The target is phosphoribosyl-ATP pyrophosphatase from Coriobacteriia.

Target sequence: MGVRTANVQDGNIGQTMEGLAATIHGRREASPEASYTAKLLQGEEDSLLKKVIEEAGEVVMACKDNDRDHIRYEAGDLVYHLLVVLERYGVTIDELAGELNARMK

Starting antibody Fv, numbered sequentially along each chain: VH: EVQLVESGGGLVQPGGSLRLSCAASGYTFTSYAINWVRQAPGKGLEWVGRIETDDGDTQYSGKFKGRFTISADTSKNTAYLQMNSLRAEDTAVYYCARSPLYSGGLRGVWGQGTLVTVSS VL: DIQMTQSPSSLSASVGDRVTITCRSSQSYYDDFPVYYIEWYQQKPGKAPKLLIYKNFNLQSGVPSRFSGSGSGTDFTLTISSLQPEDFATYYCFQYLLDSNTFGQGTKVEIK

In silico complex, binder last:
């Protein structure tokens, strides 16, 4: 039983990102005592920004261990915190998609 | 070999002051945070605070209300815990522990501890 | 600060037993995206604590695979699948959700 998250199934990354971003947006005025997302959105700025650095470091370490389950888990943590950053600074995932599409050939 | 060695513990009277040192070796000092954790005799572990050794940013447990100050000297690869207005309940073994920079966690190498006794 | 309550406070067990230690946090970490900022430590008398598990699931290098972490929400568990003579010690959980860093009170595992 080495699985970190039970019942992982493949999905549509675009739909998943849209859904997660919408959920994060819905928490912007929720109680910090009841929601970790609300605590990140409303709390000390550097507490959130440093999470991006922390989770990026975890991805690097998981890659050094060559552990696919661990890499997927830490990549999920990183993506989540990045989406919270985007919400806190008013950048939508559609705007992010626009940036990436403009640079893709 | 990564090592952390605490020093500076001893006997001190209530109301007194003491500075503990945590000398680090075997790694790049500014690539990791240093935490202080204490343990009163026969009791559990208690986080005191941390310093991010690259920029000097500190965090503290609110329990100590500004009586303790953490600092670092990167030229000596050493972190410090300055303890003021000491009380009997501050009697403990004090450990330093290394953790990743910018992590809230305590994952890392620990020293062997130094004993502080606050007694008349 | 977030409080961590360990149970049991102590237990007696025999070599080969399966041992389960639980920590309950005073604040739920459950949200629409659960996060797990939990570590588990082993401490023997006169020694510094030793990291066993980090981020709830990850076995520290050099730690035997009989140790594992699990749990979600408010309840987190350290399991020792088959207790060995060197495992008689006190165990602590540690949580670090944002600016709150706290240990559980400890669980002493003794020989029966």
């Amino acid at each position: 039983m080495g699985v970190r998250t039970a019942n992982v199934q493949d999905g549509n990354i675009g739909q998943t990102m849209e859904g997660l971003a919408a959920t994060i947006h819905g928490r912007r005025e929720a109680s910090p005592e009841a929601s970790y997302t609300a605590k990140l959105l409303q709390g000390e700025e550097d507490s959130l920004l440093k999470k991006v650095i922390e989770e990026a470091g975890e991805v690097v370490m998981a890659c050094k261990d060559n552990d696919r389950d661990h890499i997927r888990y830490e990549a999920g943590d990183l993506v989540y915190h990045l989406l919270v950053v985007l919400e806190r600074y008013g950048v939508t995932i559609d705007e992010l998609a626009g940036e990436l599409n403009a640079r893709m050939k | 070999e990564v090592q952390l060695v605490e020093s500076g513990g001893g006997l001190v009277q209530p109301g007194g002051s003491l500075r503990l040192s945590c000398a680090a070796s075997g790694y790049t000092f500014t690539s990791y945070a240093i935490n202080w954790v204490r343990q009163a005799p026969g009791k559990g572990l208690e986080w005191v605070g941390r310093i991010e050794t690259d920029d000097g940013d500190t965090q503290y447990s609110g329990k100590f209300k500004g009586r303790f100050t953490i600092s670092a000297d990167t030229s000596k690869n050493t972190a410090y815990l300055q303890m003021n207005s000491l009380r009997a309940e501050d009697t403990a073994v004090y450990y330093c522990a290394r953790s990743p920079l910018y992590s809230g966690g305590l994952r890392g190498v620990w020293g062997q501890g130094t004993l502080v006794t606050v007694s008349s | 600060d977030i409080q961590m309550t360990q149970s049991p406070s102590s237990l007696s067990a025999s070599v080969g037993d399966r041992v389960t230690i639980t920590c309950r946090s005073s604040q739920s970490y459950y949200d629409d995206f659960p996060v797990y900022y939990i570590e588990w430590y082993q401490q023997k008398p006169g020694k510094a604590p030793k990291l066993l598990i980090y981020k709830n699931f990850n076995l520290q290098s050099g730690v035997p695979s009989r140790f594992s972490g699990s749990g979600s929400g408010t309840d987190f568990t350290l399991t020792i699948s088959s207790l060995q003579p060197e495992d008689f010690a006190t165990y602590y959980c540690f949580q670090y959700l944002l600016d709150s860093n706290t240990f559980g009170q400890g669980t002493k595992v003794e020989i029966k």

Every structure and outcome here is a computational prediction, and nothing has been measured in a lab.

## Trial 1: VL Y37F

VL Y37 lies against target K51 and hydrogen-bonds to K51, E55 and H81. Does VL Y37F gain or lose affinity?

Result: It loses predicted affinity, and the model cannot place the antibody reliably. Phenylalanine lacks only the hydroxyl, so the likely cost is leaving this charged patch without a polar partner.

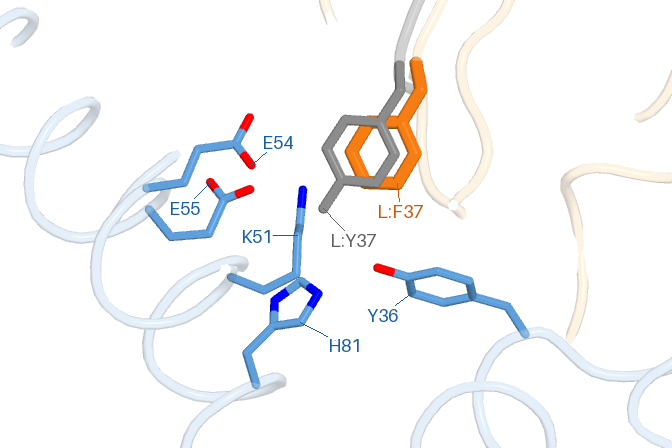
VL Y37F, with the old side chain gray, the new one orange, and target Y36, K51, E54, E55 and H81 blue. Only one of the repeated predictions is pictured each time, with dashes for its possible hydrogen bonds; the text goes by what most predictions agree on, which may be fewer bonds.

## Trial 2: VL Y37M + VL N58Q

VL Y37 bonds to target K51, E55 and H81, while VL N58 hydrogen-bonds to target R4 and H70. Is VL Y37M + VL N58Q an upgrade or a downgrade?

Result: A predicted downgrade, with no dependable structure. Methionine probably cannot replace tyrosine's hydrogen bonds, though either substitution could be responsible.

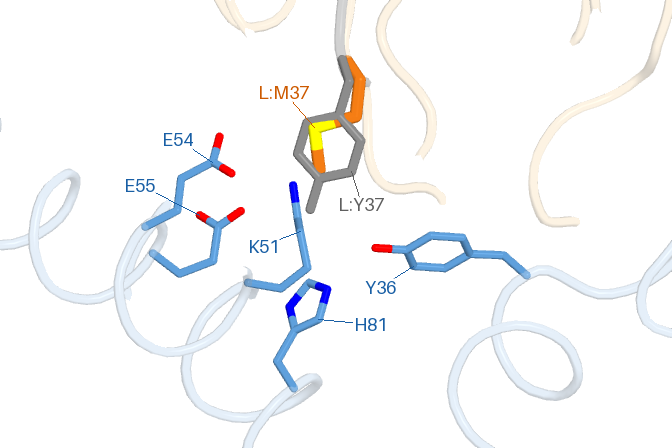
VL Y37M near target K51, E55 and H81.

## Trial 3: VL D31E

VL D31 hydrogen-bonds to target S35 and T37 and to the backbone of Y36 and T37. If we introduce VL D31E, does binding go down?

Result: Yes, predicted binding drops, and the binding mode becomes uncertain. The charge is unchanged, which suggests that these bonds need aspartate's shorter reach.

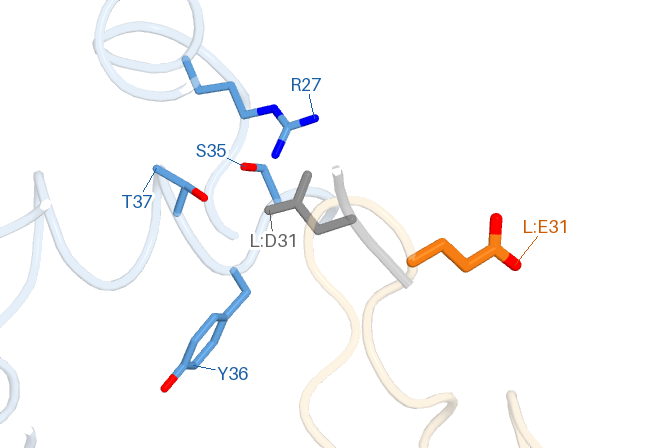
VL D31E beside target R27, S35, Y36 and T37.

## Trial 4: VL Y37P

VL Y37P puts proline in place of the tyrosine that reaches target K51, E55 and H81. Does affinity rise or fall?

Result: Predicted affinity falls sharply, and no convincing complex emerges. Besides giving up the side chain's hydrogen bonds, proline may distort CDR-L1.

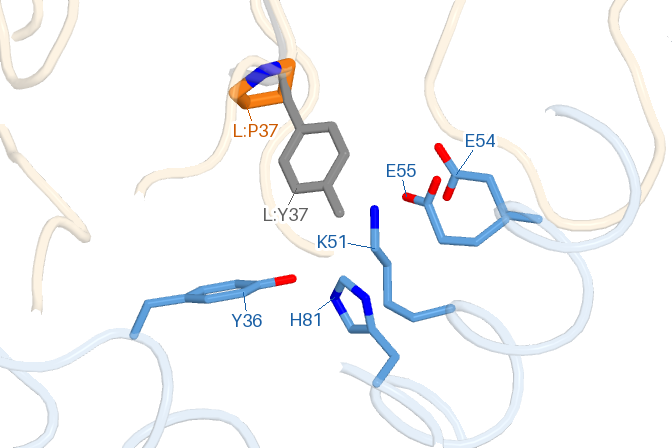
VL Y37P with target K51, E55 and H81.

## Trial 5: VL Y37Q

VL Y37Q offers target K51, E55 and H81 an amide instead of that tyrosine. Is this a step up or down for binding?

Result: Neither; the prediction is a sideways move, so tyrosine stays. Glutamine keeps only the hydrogen bond to target K51, while VL V35 picks up target Y80 and H81, and VL Y54 meets target H70. A neutral partner for K51, helped by these new contacts, may make up for the ring.

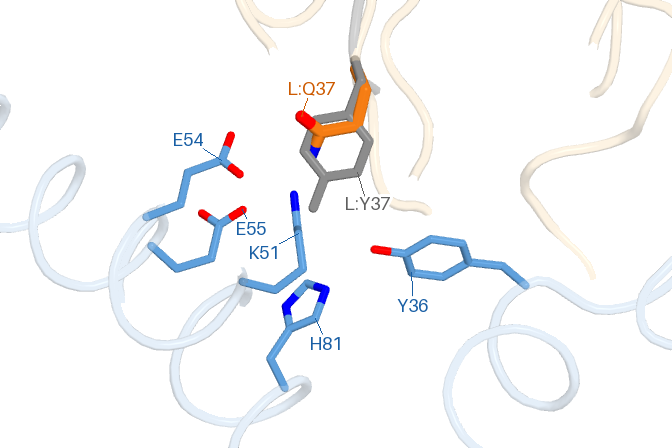
VL Y37Q among target K51, E55 and H81.

## Trial 6: VL L98Q

VL L98 nestles against target Y36, K39 and L40. Does VL L98Q weaken binding?

Result: Yes, modelled binding drops, leaving no trustworthy arrangement to inspect. A ring, a leucine and a lysine's carbon chain form a greasy surface that probably suits an amide poorly.

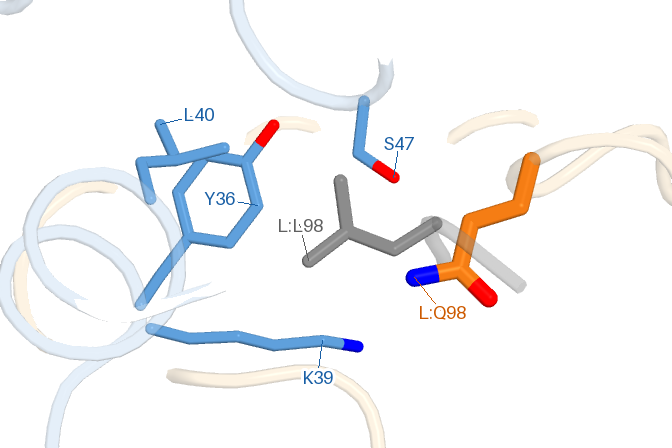
VL L98Q beside target Y36, K39 and L40.

## Trial 7: VL D32Q

VL D32 touches target T23 and forms a salt bridge with R27. Does VL D32Q gain or lose affinity?

Result: It loses a great deal of predicted affinity, and its contacts cannot be read reliably. Glutamine sacrifices the salt bridge, and its longer polar side chain presumably offers no better fit in return.

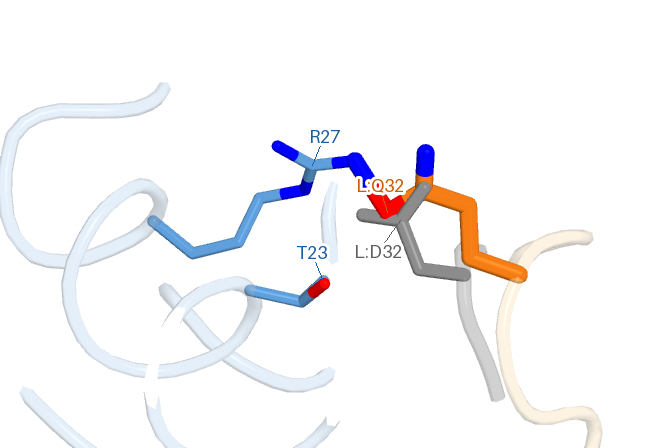
VL D32Q near target T23 and R27.

## Trial 8: VL Y30D

VL Y30, in CDR-L1, has no consistent contact with the target. Is VL Y30D an upgrade or a downgrade?

Result: A predicted upgrade, and it becomes the current lead. The aspartate makes no lasting contact either, while VL V35 loses target Y36 and VL Y37 loses its bond to target H81. These contacts do not explain the gain.

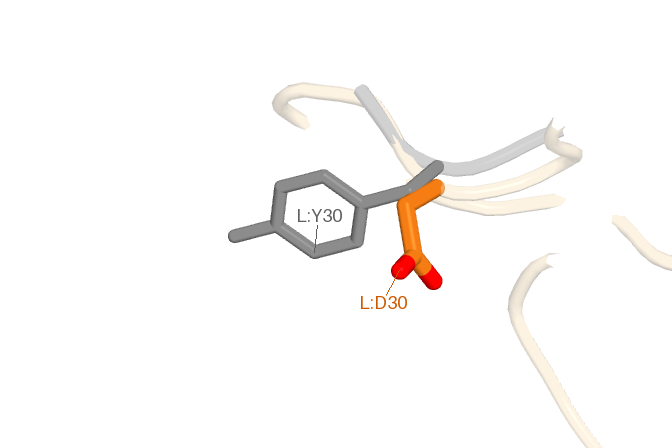
VL Y30D, with no target residue close enough to draw.

## Trial 9: VL D32V + VL F33W

VL D32 meets target T23 and R27, and VL F33 rests on target L20, G76 and Y80. With VL D32V + VL F33W, does binding go down?

Result: No, predicted binding goes up, and both join the current lead. Valine gives up the salt bridge but fits against target T23, R27 and T37, while VL D31 takes over the pairing with R27. Tryptophan keeps phenylalanine's contacts and also touches and hydrogen-bonds to target D77. Fuller packing and the indole NH plausibly help, though neither substitution can be credited alone.

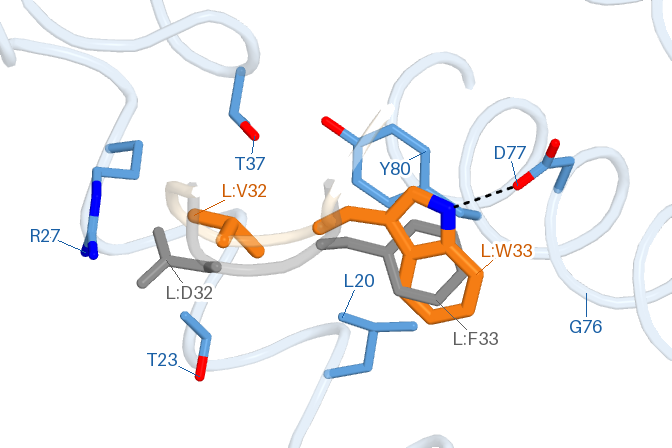
VL D32V + VL F33W with target L20, T23, R27, D77 and Y80.

## Trial 10: VL L98M

In the current lead, VL L98 contacts target Y36, K39, L40 and K51. Does VL L98M raise or lower affinity?

Result: Neither; predicted affinity is about the same, and leucine stays. Methionine holds target Y36, K39 and L40 but not K51. Set beside the glutamine result, this suggests that nonpolar character matters more than exact shape.

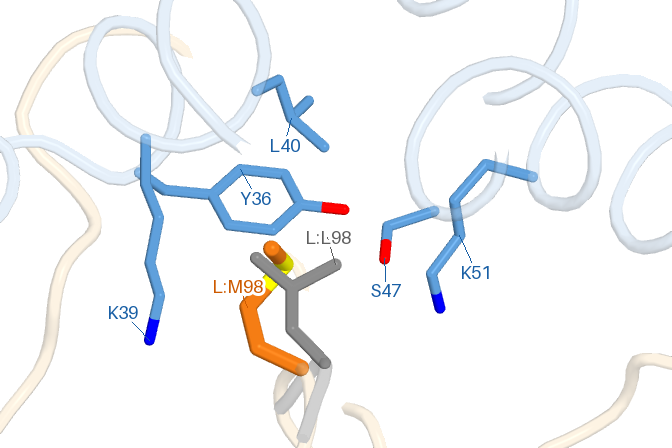
VL L98M against target Y36, K39, L40 and K51.

## Trial 11: VL V35Y + VL F57G

VL V35 touches target Y36, and VL F57 lies against target R4 and Y73. Is VL V35Y + VL F57G an upgrade or a downgrade?

Result: A large predicted downgrade, with no reliable placement of the antibody. Tyrosine may crowd the valine's space, and glycine removes an aromatic surface, but their effects cannot be separated.

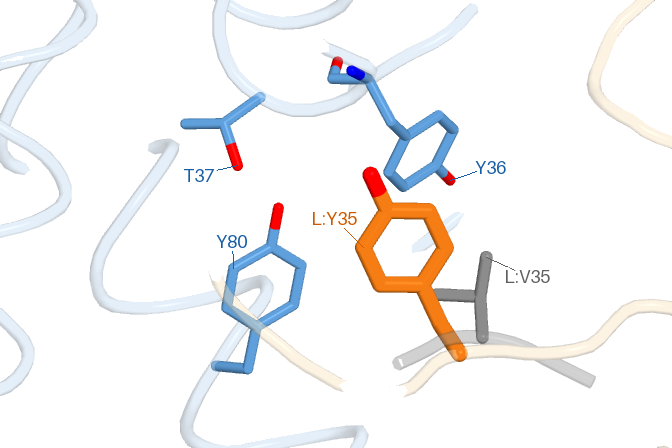
VL V35Y near target Y36, T37 and Y80.

## Trial 12: VH P100R

VH P100 sits in CDR-H3 without a stable target contact. If we introduce VH P100R, does binding drop?

Result: No, it rises in the model, and the current lead takes the substitution. Arginine forms a salt bridge with target E58, hydrogen-bonds to the backbone of E54 and lies along G57 and M61. The backbone of VH G104 also bonds to target E54. A long, positive side chain seems well matched to this acidic stretch of helix.

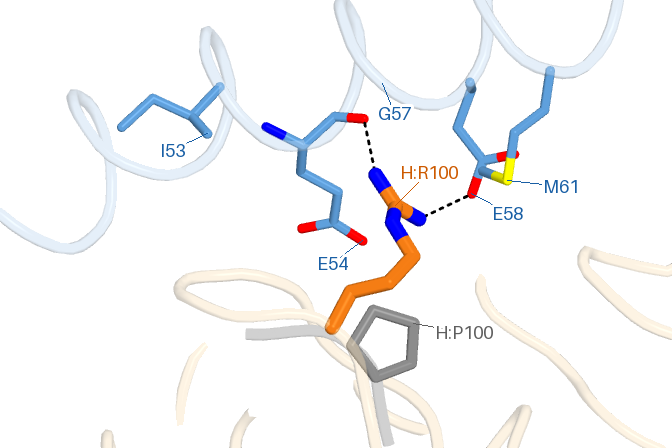
VH P100R alongside target E54, G57, E58 and M61.

## Trial 13: VL Y37R

VL Y37 now leans on target Y36 and K51 and hydrogen-bonds to K51 and E55. Does VL Y37R gain or lose affinity?

Result: It loses heavily in the prediction. Arginine forms salt bridges with target E54 and E55, but brings its positive charge close to K51. VH R100 and VH G104 also lose their hydrogen bonds to target E54. Repulsion and disturbed neighbors probably outweigh the new pairings.

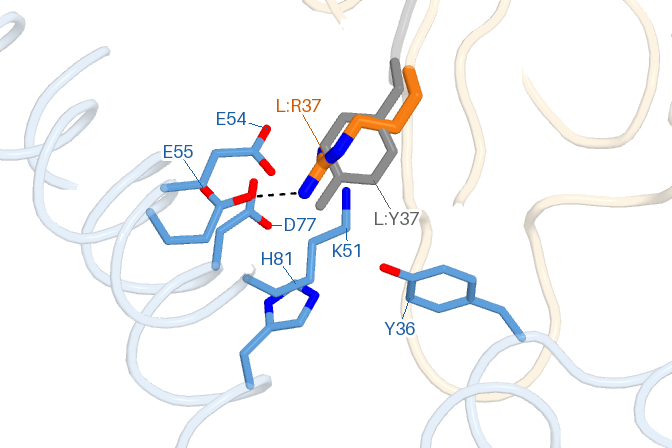
VL Y37R among target K51, E54 and E55.

## Trial 14: VL W33N

VL W33 covers target L20, G76, D77 and Y80 and hydrogen-bonds to D77. Is VL W33N a step up or down?

Result: A big step down in predicted binding, with no well-defined complex. Asparagine can donate a hydrogen bond, but is likely too small and polar to cover this surface.

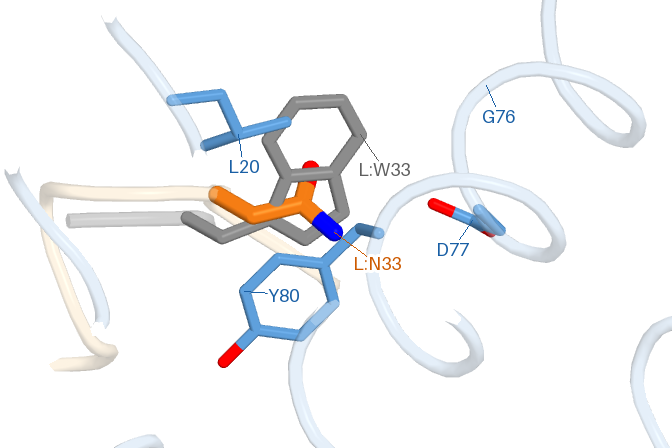
VL W33N with target L20, G76, D77 and Y80.

## Trial 15: VH R100P + VL N58T

VH R100 engages target E54, G57, E58 and M61, while VL N58 bonds to target R4 and H70. Does VH R100P + VL N58T reduce binding?

Result: Yes, predicted binding drops steeply. Threonine preserves asparagine's contacts, whereas proline keeps none of arginine's. Given trial 12, losing arginine is the likelier cause, although threonine may contribute.

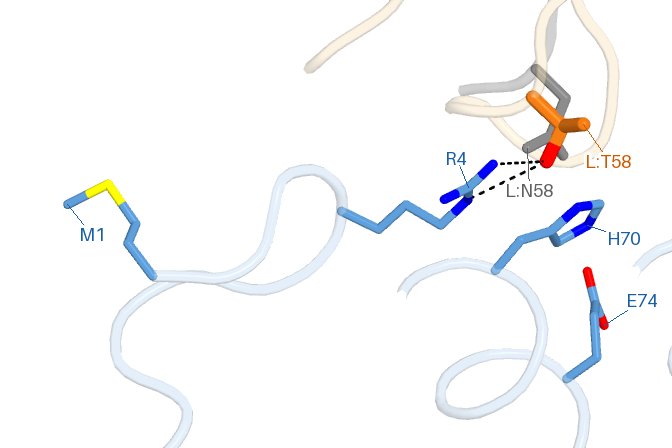
VL N58T near target R4, H70 and E74.

## Trial 16: VH R100M + VL Y37H

VH R100 pairs with target E58, and VL Y37 contacts target Y36, K51 and E55. Does VH R100M + VL Y37H gain or lose affinity?

Result: It suffers a large predicted loss. Methionine only grazes target E54 and E58, and histidine retains just the bond to target K51. Glutamine was tolerated with that same bond, which points toward the missing arginine without clearing histidine.

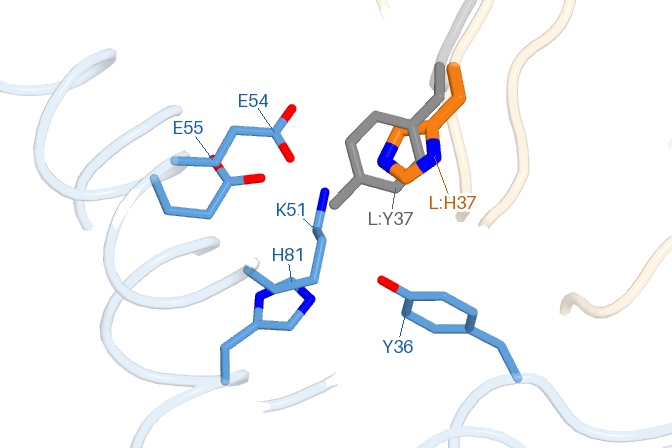
VL Y37H beside target Y36, K51 and E55.

## Trial 17: VH Y102R + VL L59S

VH Y102 rests on target K50 and I53, while VL L59 has no regular target contact. Is VH Y102R + VL L59S an upgrade or a downgrade?

Result: Neither; predicted binding holds about level, and the current lead stands. Arginine still touches target K50 but loses I53, hinting that the ring is dispensable, unless serine masks a cost.

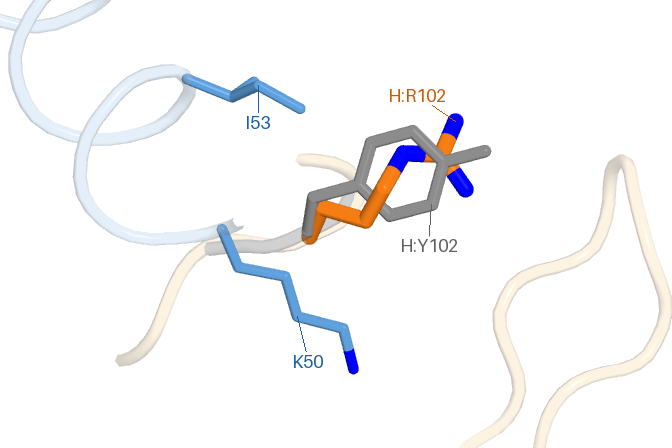
VH Y102R next to target K50 and I53.

## Trial 18: VL D31N + VL Y96D

VL D31 forms a salt bridge with target R27 and a hydrogen bond with S35, while VL Y96 just brushes target E54. With VL D31N + VL Y96D, does binding go down?

Result: Yes, computed binding drops. Asparagine disengages, although VL D30 steps in at target R27 and S35. VL D96 puts a negative charge near target E54, and VL Y37 loses its bond to target K51. Either the lost contacts or the repulsion could be responsible.

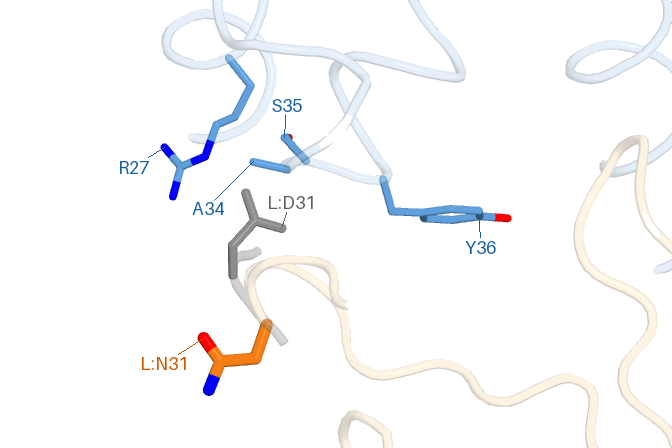
VL D31N near target R27, A34, S35 and Y36.

## The final design

The best design carries VL Y30D + VL D32V + VL F33W + VH P100R. It is predicted to bind far better than the start, with a confidently modelled interface.

Final sequence: VH: EVQLVESGGGLVQPGGSLRLSCAASGYTFTSYAINWVRQAPGKGLEWVGRIETDDGDTQYSGKFKGRFTISADTSKNTAYLQMNSLRAEDTAVYYCARSRLYSGGLRGVWGQGTLVTVSS VL: DIQMTQSPSSLSASVGDRVTITCRSSQSYDDVWPVYYIEWYQQKPGKAPKLLIYKNFNLQSGVPSRFSGSGSGTDFTLTISSLQPEDFATYYCFQYLLDSNTFGQGTKVEIK

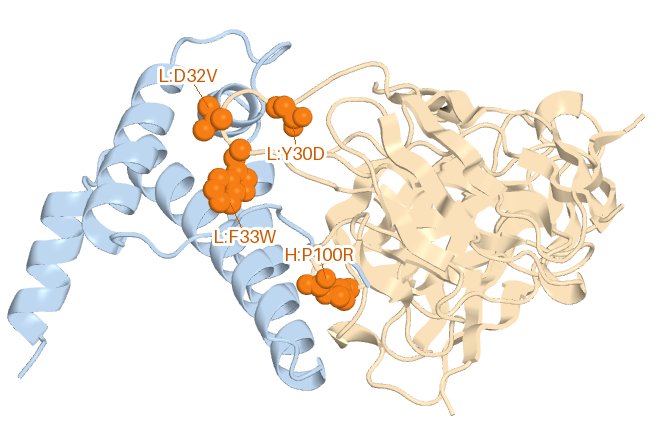
The final complex, with the target pale blue, the binder pale orange and side chains that differ from the start as orange spheres.

## What this target wants

In CDR-L1, the predictions favor a large aromatic at VL 33, over target L20, G76, D77 and Y80, with tryptophan there and valine at VL 32 the best combination tried. They prefer a short acid at VL 31, by target R27 and S35, and aspartate at VL 30 for reasons that remain unclear. VL 37 appears to need a neutral hydrogen-bonding partner for target K51, either tyrosine or glutamine.

Elsewhere, they favor arginine at VH 100, reaching target E54 and E58, and leucine or methionine at VL 98, against target Y36, K39 and L40. Salt bridges from VH D57, VH R107 and VL K55 also support the modelled interface, though no trial tests them.

The predictions argue against phenylalanine, proline or arginine at VL 37, a longer acid at VL 31, glutamine at VL 32 or VL 98, and a small polar residue at VL 33. Because target K51 sits beside E54 and E55, any added charge needs checking against all its neighbors.